Nanobody Recognition of YjbR from Oryzihumus

The site on the YjbR protein from Oryzihumus posed a problem of mixed chemistry. Aromatic and aliphatic side chains lay among histidines, lysines and arginines, beside a glycine-rich loop with exposed backbone. A nanobody had to cover the nonpolar surface while giving any polar group it buried a partner. All structures and binding outcomes described here were computational predictions, not experimental measurements.

Target sequence, possibly a single domain: MSPHPRYEPGDPALLVRVRGLLADLPGVEEHFGVGHPQFQVRAKSLAMFMPEHHGVAWDAVWVKATTEVQQDLVARDGQRWFRPPYVGPRGWVGARLTAFDGDADPAWDDLGELLESAWRSVAPKRVIAAHDG

Starting nanobody: QVQLQESGGGLVQAGGSLRLSCAASGSISNILAMGWYRQAPGKEREQVAGIFLFGSTSYADSVKGRFTISRDNDTVYLQMNSLKPEDTAVYYCAALALTGDGEVRFPQYWGQGTQVTVSS

The two are predicted to dock like this:
Amino acid sequence: MSPHPRYEPGDPALLVRVRGLLADLPGVEEHFGVGHPQFQVRAKSLAMFMPEHHGVAWDAVWVKATTEVQQDLVARDGQRWFRPPYVGPRGWVGARLTAFDGDADPAWDDLGELLESAWRSVAPKRVIAAHDG
Amino acid sequence: QVQLQESGGGLVQAGGSLRLSCAASGSISNILAMGWYRQAPGKEREQVAGIFLFGSTSYADSVKGRFTISRDNDTVYLQMNSLKPEDTAVYYCAALALTGDGEVRFPQYWGQGTQVTVSS
């Protein structure tokens, strides 16, 4: 077995891993609206699990970011990062989780940083201040 | 804004079938997902089925193999076969839409609900 097996599309472990990256961010709520996980702070979305291709179980997460961050990540590694439909023009970036080299892939750290930045962009200022101490 | 109108509920005997419809109107080009929830008296509202971009679908374990969600343009359908008394509930259509000019939001819109009653 490869030391870094990739996740299968729709693997529940993908959701567990993303939950772990969000665990210390206050006010994050998980919703399974219409069958796919979405993460919000007070109804403002920061990330959502989505399929990338027709008929495929969800295998990517869309994360709120900026156009500059999106362009940088996609230019560095178009296999792991992409411009999602609908929200790509607004600076969201997609992470193709099934392209990650398993749990050890350094892209998980990049995804964690993206998720924290997304949280800072949607969380109330008082929640951020309390968190930062 | 998105408006959702359900139809197709009613009374049916166990083992029977019903087909629910939900017509979306308003800002429908921004709808990313549509689906069905249900709520029985005294219970919490629960997800039944969803249909996402590119036709990806999801189902609650309690309805897998019996219910099928589909979409035709701005209308979503729930085909309910092999109905059981436990399926008795008000069924609500839901839509997840993209809104916002600068700050993106994904609000969830709800229909008024349609009653499904499955008798023994």

Residues were numbered sequentially along each chain, without an antibody numbering scheme. Every replacement was made in the binder, on the running best, which at first was the starting nanobody.

1. F52L+F54L+V104W was disfavored by the calculation. In the binder's CDR2, Phe52 had lain against target Val34, His36 and Met50, and Phe54 against target Glu52, His53 and His54. In CDR3, Val104 had met target Arg90 and Trp92. The variant could not be placed reliably, so the loss of two rings could not be separated from the addition of a bulky indole.

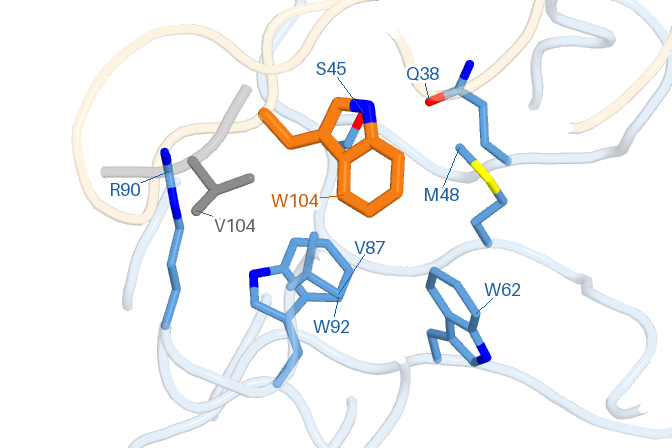
V104W near target Arg90 and Trp92, with the old side chain gray, the new one orange and target residues blue. In every panel, a dashed line is a polar contact in that particular model; some don't hold up in repeat predictions, and the text doesn't count them.

2. G50H+S58F+D101M was far less likely to bind, by the model. Binder Gly50 and Ser58 in CDR2 and Asp101 in CDR3 had only grazed target Val34, Gly35 and Arg90, respectively. No dependable binding geometry emerged. Crowding by the two new rings was a plausible cause, though untested alone.

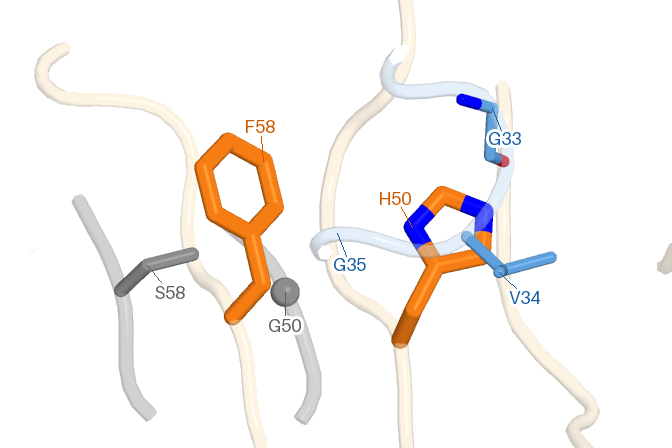
S58F and G50H beside target Gly33, Val34 and Gly35.

3. S58L left the modelled interface about as good as before and was not kept. The CDR2 leucine rested on target Gly35, which serine had only brushed, and binder Gln47 gained a hydrogen bond to that glycine's backbone. Binder Leu53 and Phe54 lost some packing, however, which perhaps cancelled the benefit.

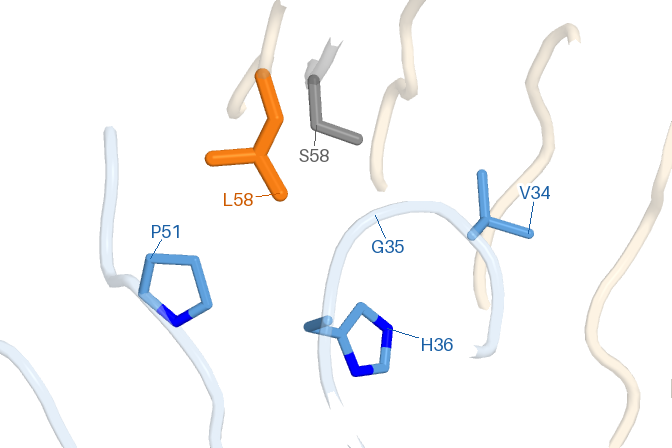
S58L with target Val34, Gly35, His36 and Pro51.

4. L53G+G102R+F106M brought a large predicted loss. Binder Leu53 in CDR2 had contacted target Met50, Trp62 and Tyr86, while Phe106 in CDR3 had nestled among target Gln38, Ser45, Met48, Val87 and Trp92. The variant's orientation was uncertain. It gave up nonpolar surface at both positions and put a positive charge at binder position 102, near target Arg90, and any of these could have hurt.

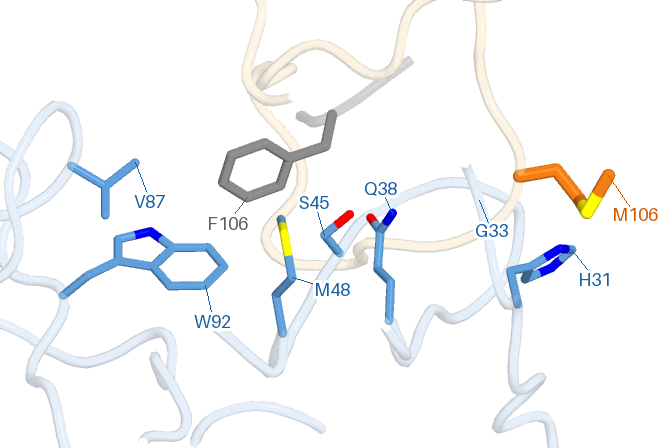
F106M, laid onto the earlier design's pose, among target Gln38, Ser45, Met48, Val87 and Trp92.

5. G35L was computed to be strongly unfavorable. The binder's Gly35, in CDR1, had made marginal contact with target Val34, and with leucine there the model found no trustworthy complex. Although leucine would seem a natural partner for valine, it apparently fitted this position poorly.

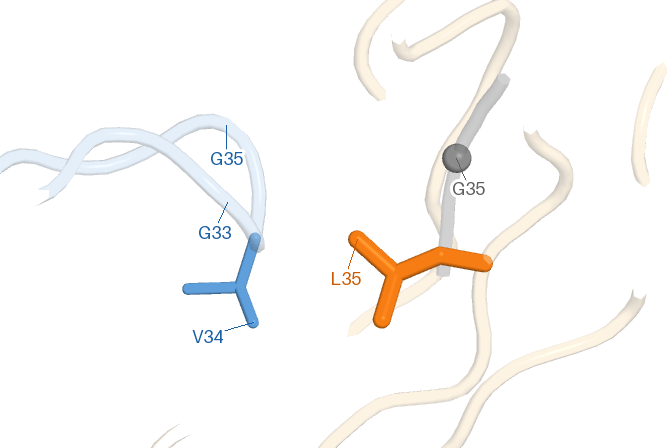
G35L next to target Gly33, Val34 and Gly35.

6. With F52I+S56H+G102D the modelled interface improved, and this design became the running best. In CDR2, Ile52 kept the contact with target His36 and exchanged target Val34 and Met50 for Pro51, while His56 reached target Ala57. In CDR3, Asp102 lay at the fringe of target Lys64, and Asp101 formed a salt bridge with target Arg90. Binder Gln108 also gained a hydrogen bond to the backbone of target Val34. Added negative charge may have suited the basic surroundings, but no replacement could be credited individually.

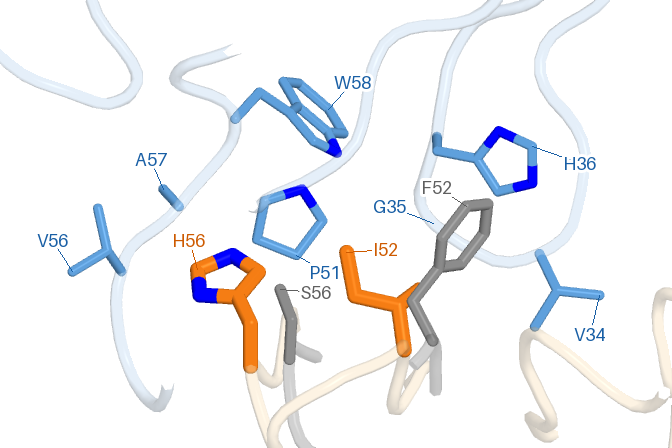
F52I and S56H with target Val34, His36, Pro51 and Ala57.

7. L98F was less likely to bind, by the model. The binder's Leu98, in CDR3, had touched target Tyr86, Val87 and Arg90, whereas phenylalanine retained only the first two. The salt bridge from binder Asp101 to target Arg90 also disappeared, suggesting that the rigid ring disturbed the loop's fit.

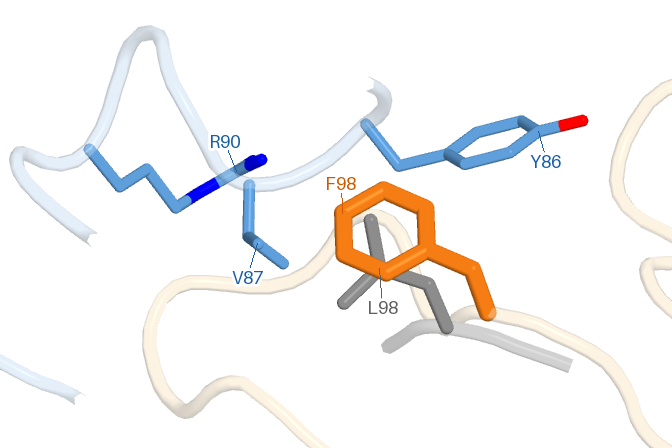
L98F against target Tyr86, Val87 and Arg90.

8. I31V+H56G+E103D was favored by the calculation and became the running best. In CDR1, Val31 made a backbone hydrogen bond to target Tyr86, which isoleucine had merely skimmed. In CDR2, Gly56 gave up the contact with target Ala57, and Phe54 took over target Trp62 and Tyr86 from Leu53. In CDR3, Glu103 had paired with target Lys44, and the shorter Asp103 bridged both Lys44 and Lys64. That pairing was chemically attractive, although its share of the gain remained unknown.

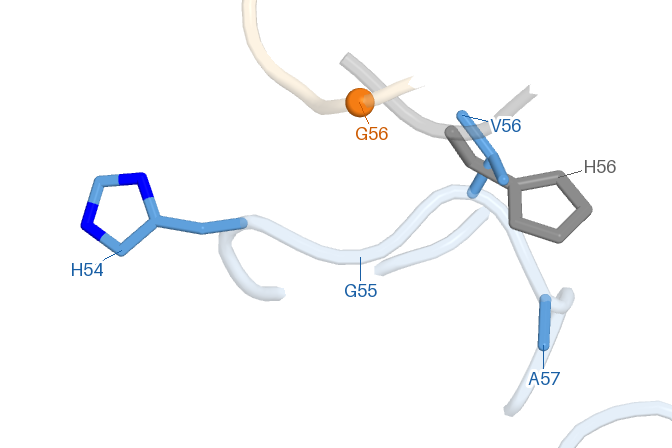
H56G beside target His54, Gly55, Val56 and Ala57.

9. G100Y gave a predicted loss. Like the glycine before it, this CDR3 tyrosine hydrogen-bonded through its backbone to target Arg90, and it added packing against that residue. Yet the bond from binder Val31 to target Tyr86 was lost. The extra contact may not have repaid that loss or the reduced flexibility of the loop.

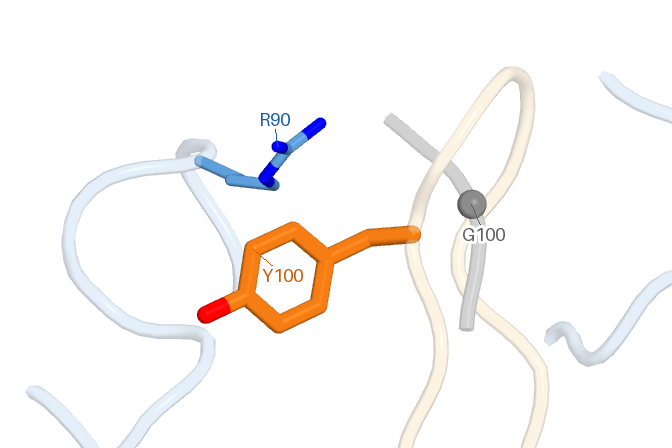
G100Y alongside target Arg90.

10. The modelled interface deteriorated with L32F. The binder's Leu32, in CDR1, had leaned on target Tyr86, while phenylalanine met target Met48 and Trp62 instead. Backbone hydrogen bonds from binder Val31 to target Tyr86 and from binder Phe106 to target Gln38 vanished. The ring seemed to reach new nonpolar partners at the expense of the surrounding fit.

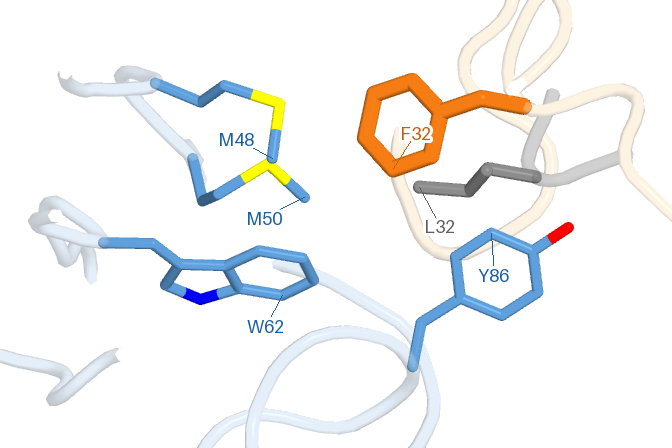
L32F among target Met48, Met50, Trp62 and Tyr86.

11. G35D was computed to be roughly neutral and was not carried forward. The CDR1 aspartate pressed against target Val34, as did binder Ala94, while binder Ala33 lost that contact. The position therefore did not strictly require glycine. The contacts did not explain why aspartate was tolerated where leucine, in an earlier background, had not been.

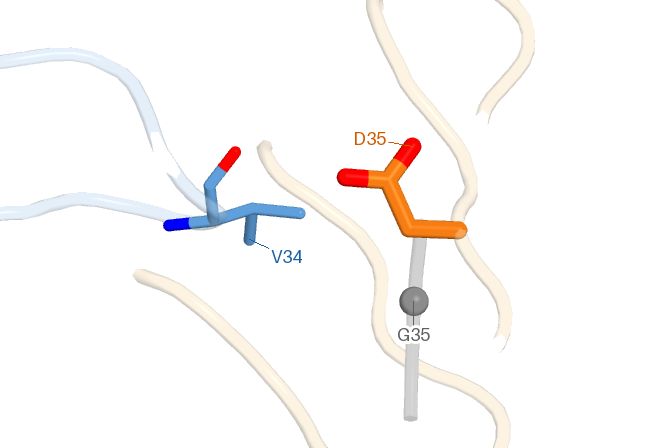
G35D next to target Val34.

12. L53M produced a predicted gain and became the running best. By this stage the binder's Leu53, in CDR2, had no persistent target contact, and methionine made only a glancing one with target Tyr86. An unbranched, flexible side chain may have been easier to accommodate, but the contacts offered little explanation.

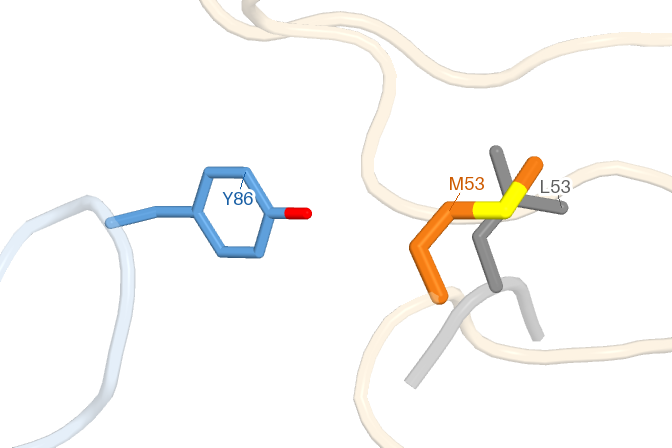
L53M near target Tyr86.

13. L32Y+G55D+A95P was strongly disfavored by the calculation. Binder Leu32 had rested on target Tyr86, while Gly55 in CDR2 and Ala95 in CDR3 had lightly touched target His54 and Val34, respectively. The variant had no well-defined placement. The result was consistent with the earlier cost of a ring at binder position 32, though losing a glycine or adding a proline could also have strained the backbone.

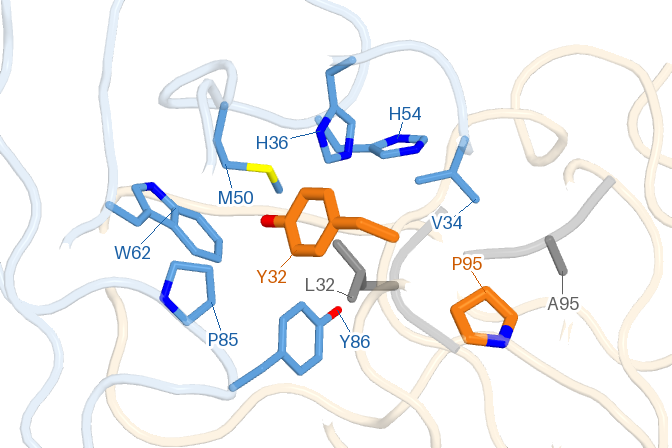
L32Y and A95P with target Val34, His36, Met50, Trp62 and Tyr86.

14. With N30V+L96E+D101E the modelled interface deteriorated sharply. In CDR3, Leu96 had covered target Val34, His36 and Met48. Glutamate gave up Met48 and hydrogen-bonded to target His36 and Gln38. Binder Val30 in CDR1 gained packing with target Tyr86, and Glu101 stayed peripheral to target Arg90, but framework Tyr37 lost its hold on target Val34. Burying a carboxylate in partly nonpolar surroundings may have cost more than the new bonds returned.

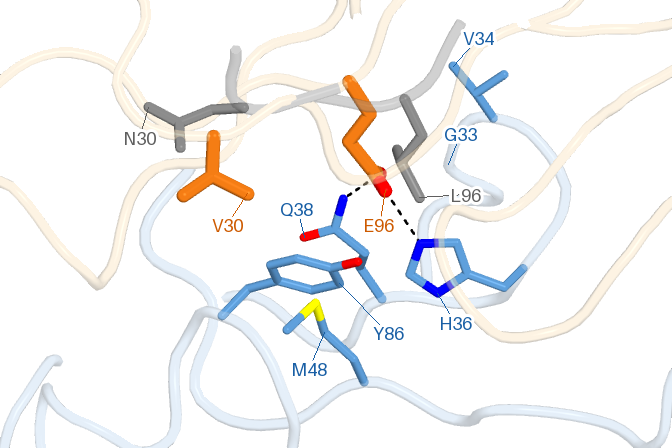
L96E and N30V with target Val34, His36, Gln38, Met48 and Tyr86.

15. T57S+L96I+G100L was computed to be very unfavorable. Binder Ser57 in CDR2 lacked the backbone hydrogen bond that threonine had made with target His54. In CDR3, Ile96 met target Gly33 and Val34 but lost His36 and Met48, and Leu100 contacted target Arg90 without glycine's backbone bond. Binder Tyr37 and Gln108 also lost bonds to the target's glycine-rich loop. The blame could not be apportioned, but both substitutes for Leu96 had now lost target Met48.

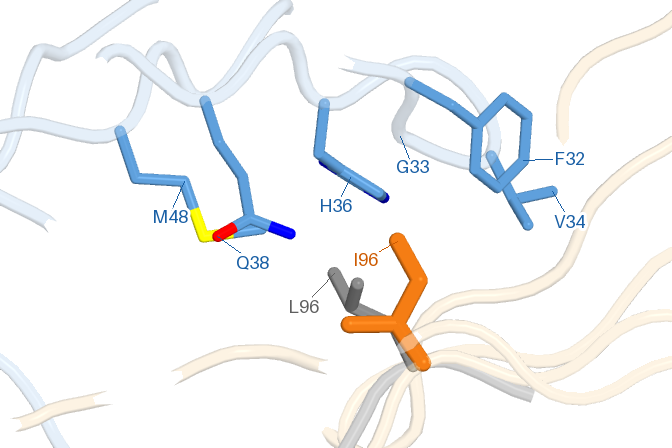
L96I with target Gly33, Val34, His36 and Met48.

16. A33V caused a large predicted loss. The methyl group of binder Ala33, in CDR1, had sat against target Val34, and the valine variant yielded no credible arrangement of the two proteins. The spot was probably too tight for a branched side chain.

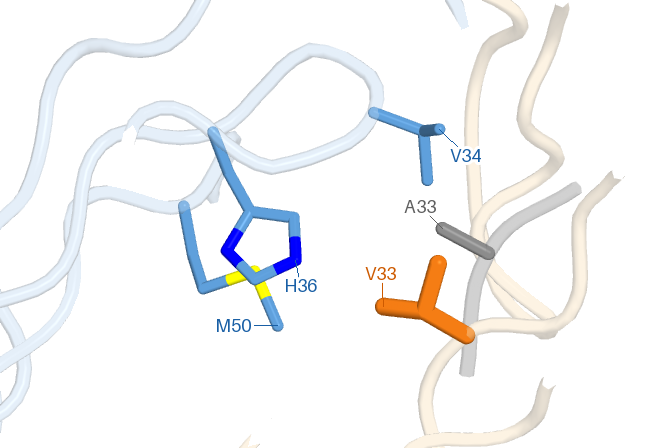
A33V near target Val34, His36 and Met50.

The best design overall was design 12, which differed from the start by I31V+F52I+L53M+S56G+G102D+E103D. By the model it was far more likely to bind than the starting nanobody, and its interface was predicted with confidence.

Final nanobody: QVQLQESGGGLVQAGGSLRLSCAASGSISNVLAMGWYRQAPGKEREQVAGIIMFGGTSYADSVKGRFTISRDNDTVYLQMNSLKPEDTAVYYCAALALTGDDDVRFPQYWGQGTQVTVSS

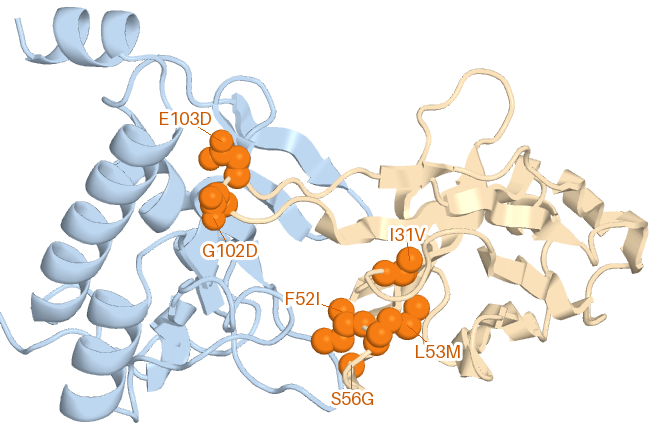
The whole final complex, with the target pale blue, the binder pale orange and the side chains that differ from the start as orange spheres.

The predictions favored a binder that covered the target's nonpolar surface with closely sized side chains. Binder Leu32 and Leu98 flanked target Tyr86, Ala33 and Leu96 met target Val34, and Phe54 lay against target Met50, Trp62, Pro85 and Tyr86. Binder Phe106 occupied the patch around target Met48, Val87 and Trp92, and methionine was preferred to leucine at binder position 53.

On the polar side, the favored design placed acidic CDR3 residues, notably Asp103, by target Lys44 and Lys64. Binder Tyr37 and Gln108 hydrogen-bonded to the backbone of the target's glycine-rich loop, while the backbones of binder Val31, Thr57 and Gly100 engaged target Tyr86, His54 and Arg90, respectively.

The calculations argued against rings at binder positions 32, 98 and 100, valine at 33 and leucine at 35, and less directly against replacing Leu96. Added bulk was generally predicted to be a poor trade when it displaced existing hydrogen bonds or salt bridges.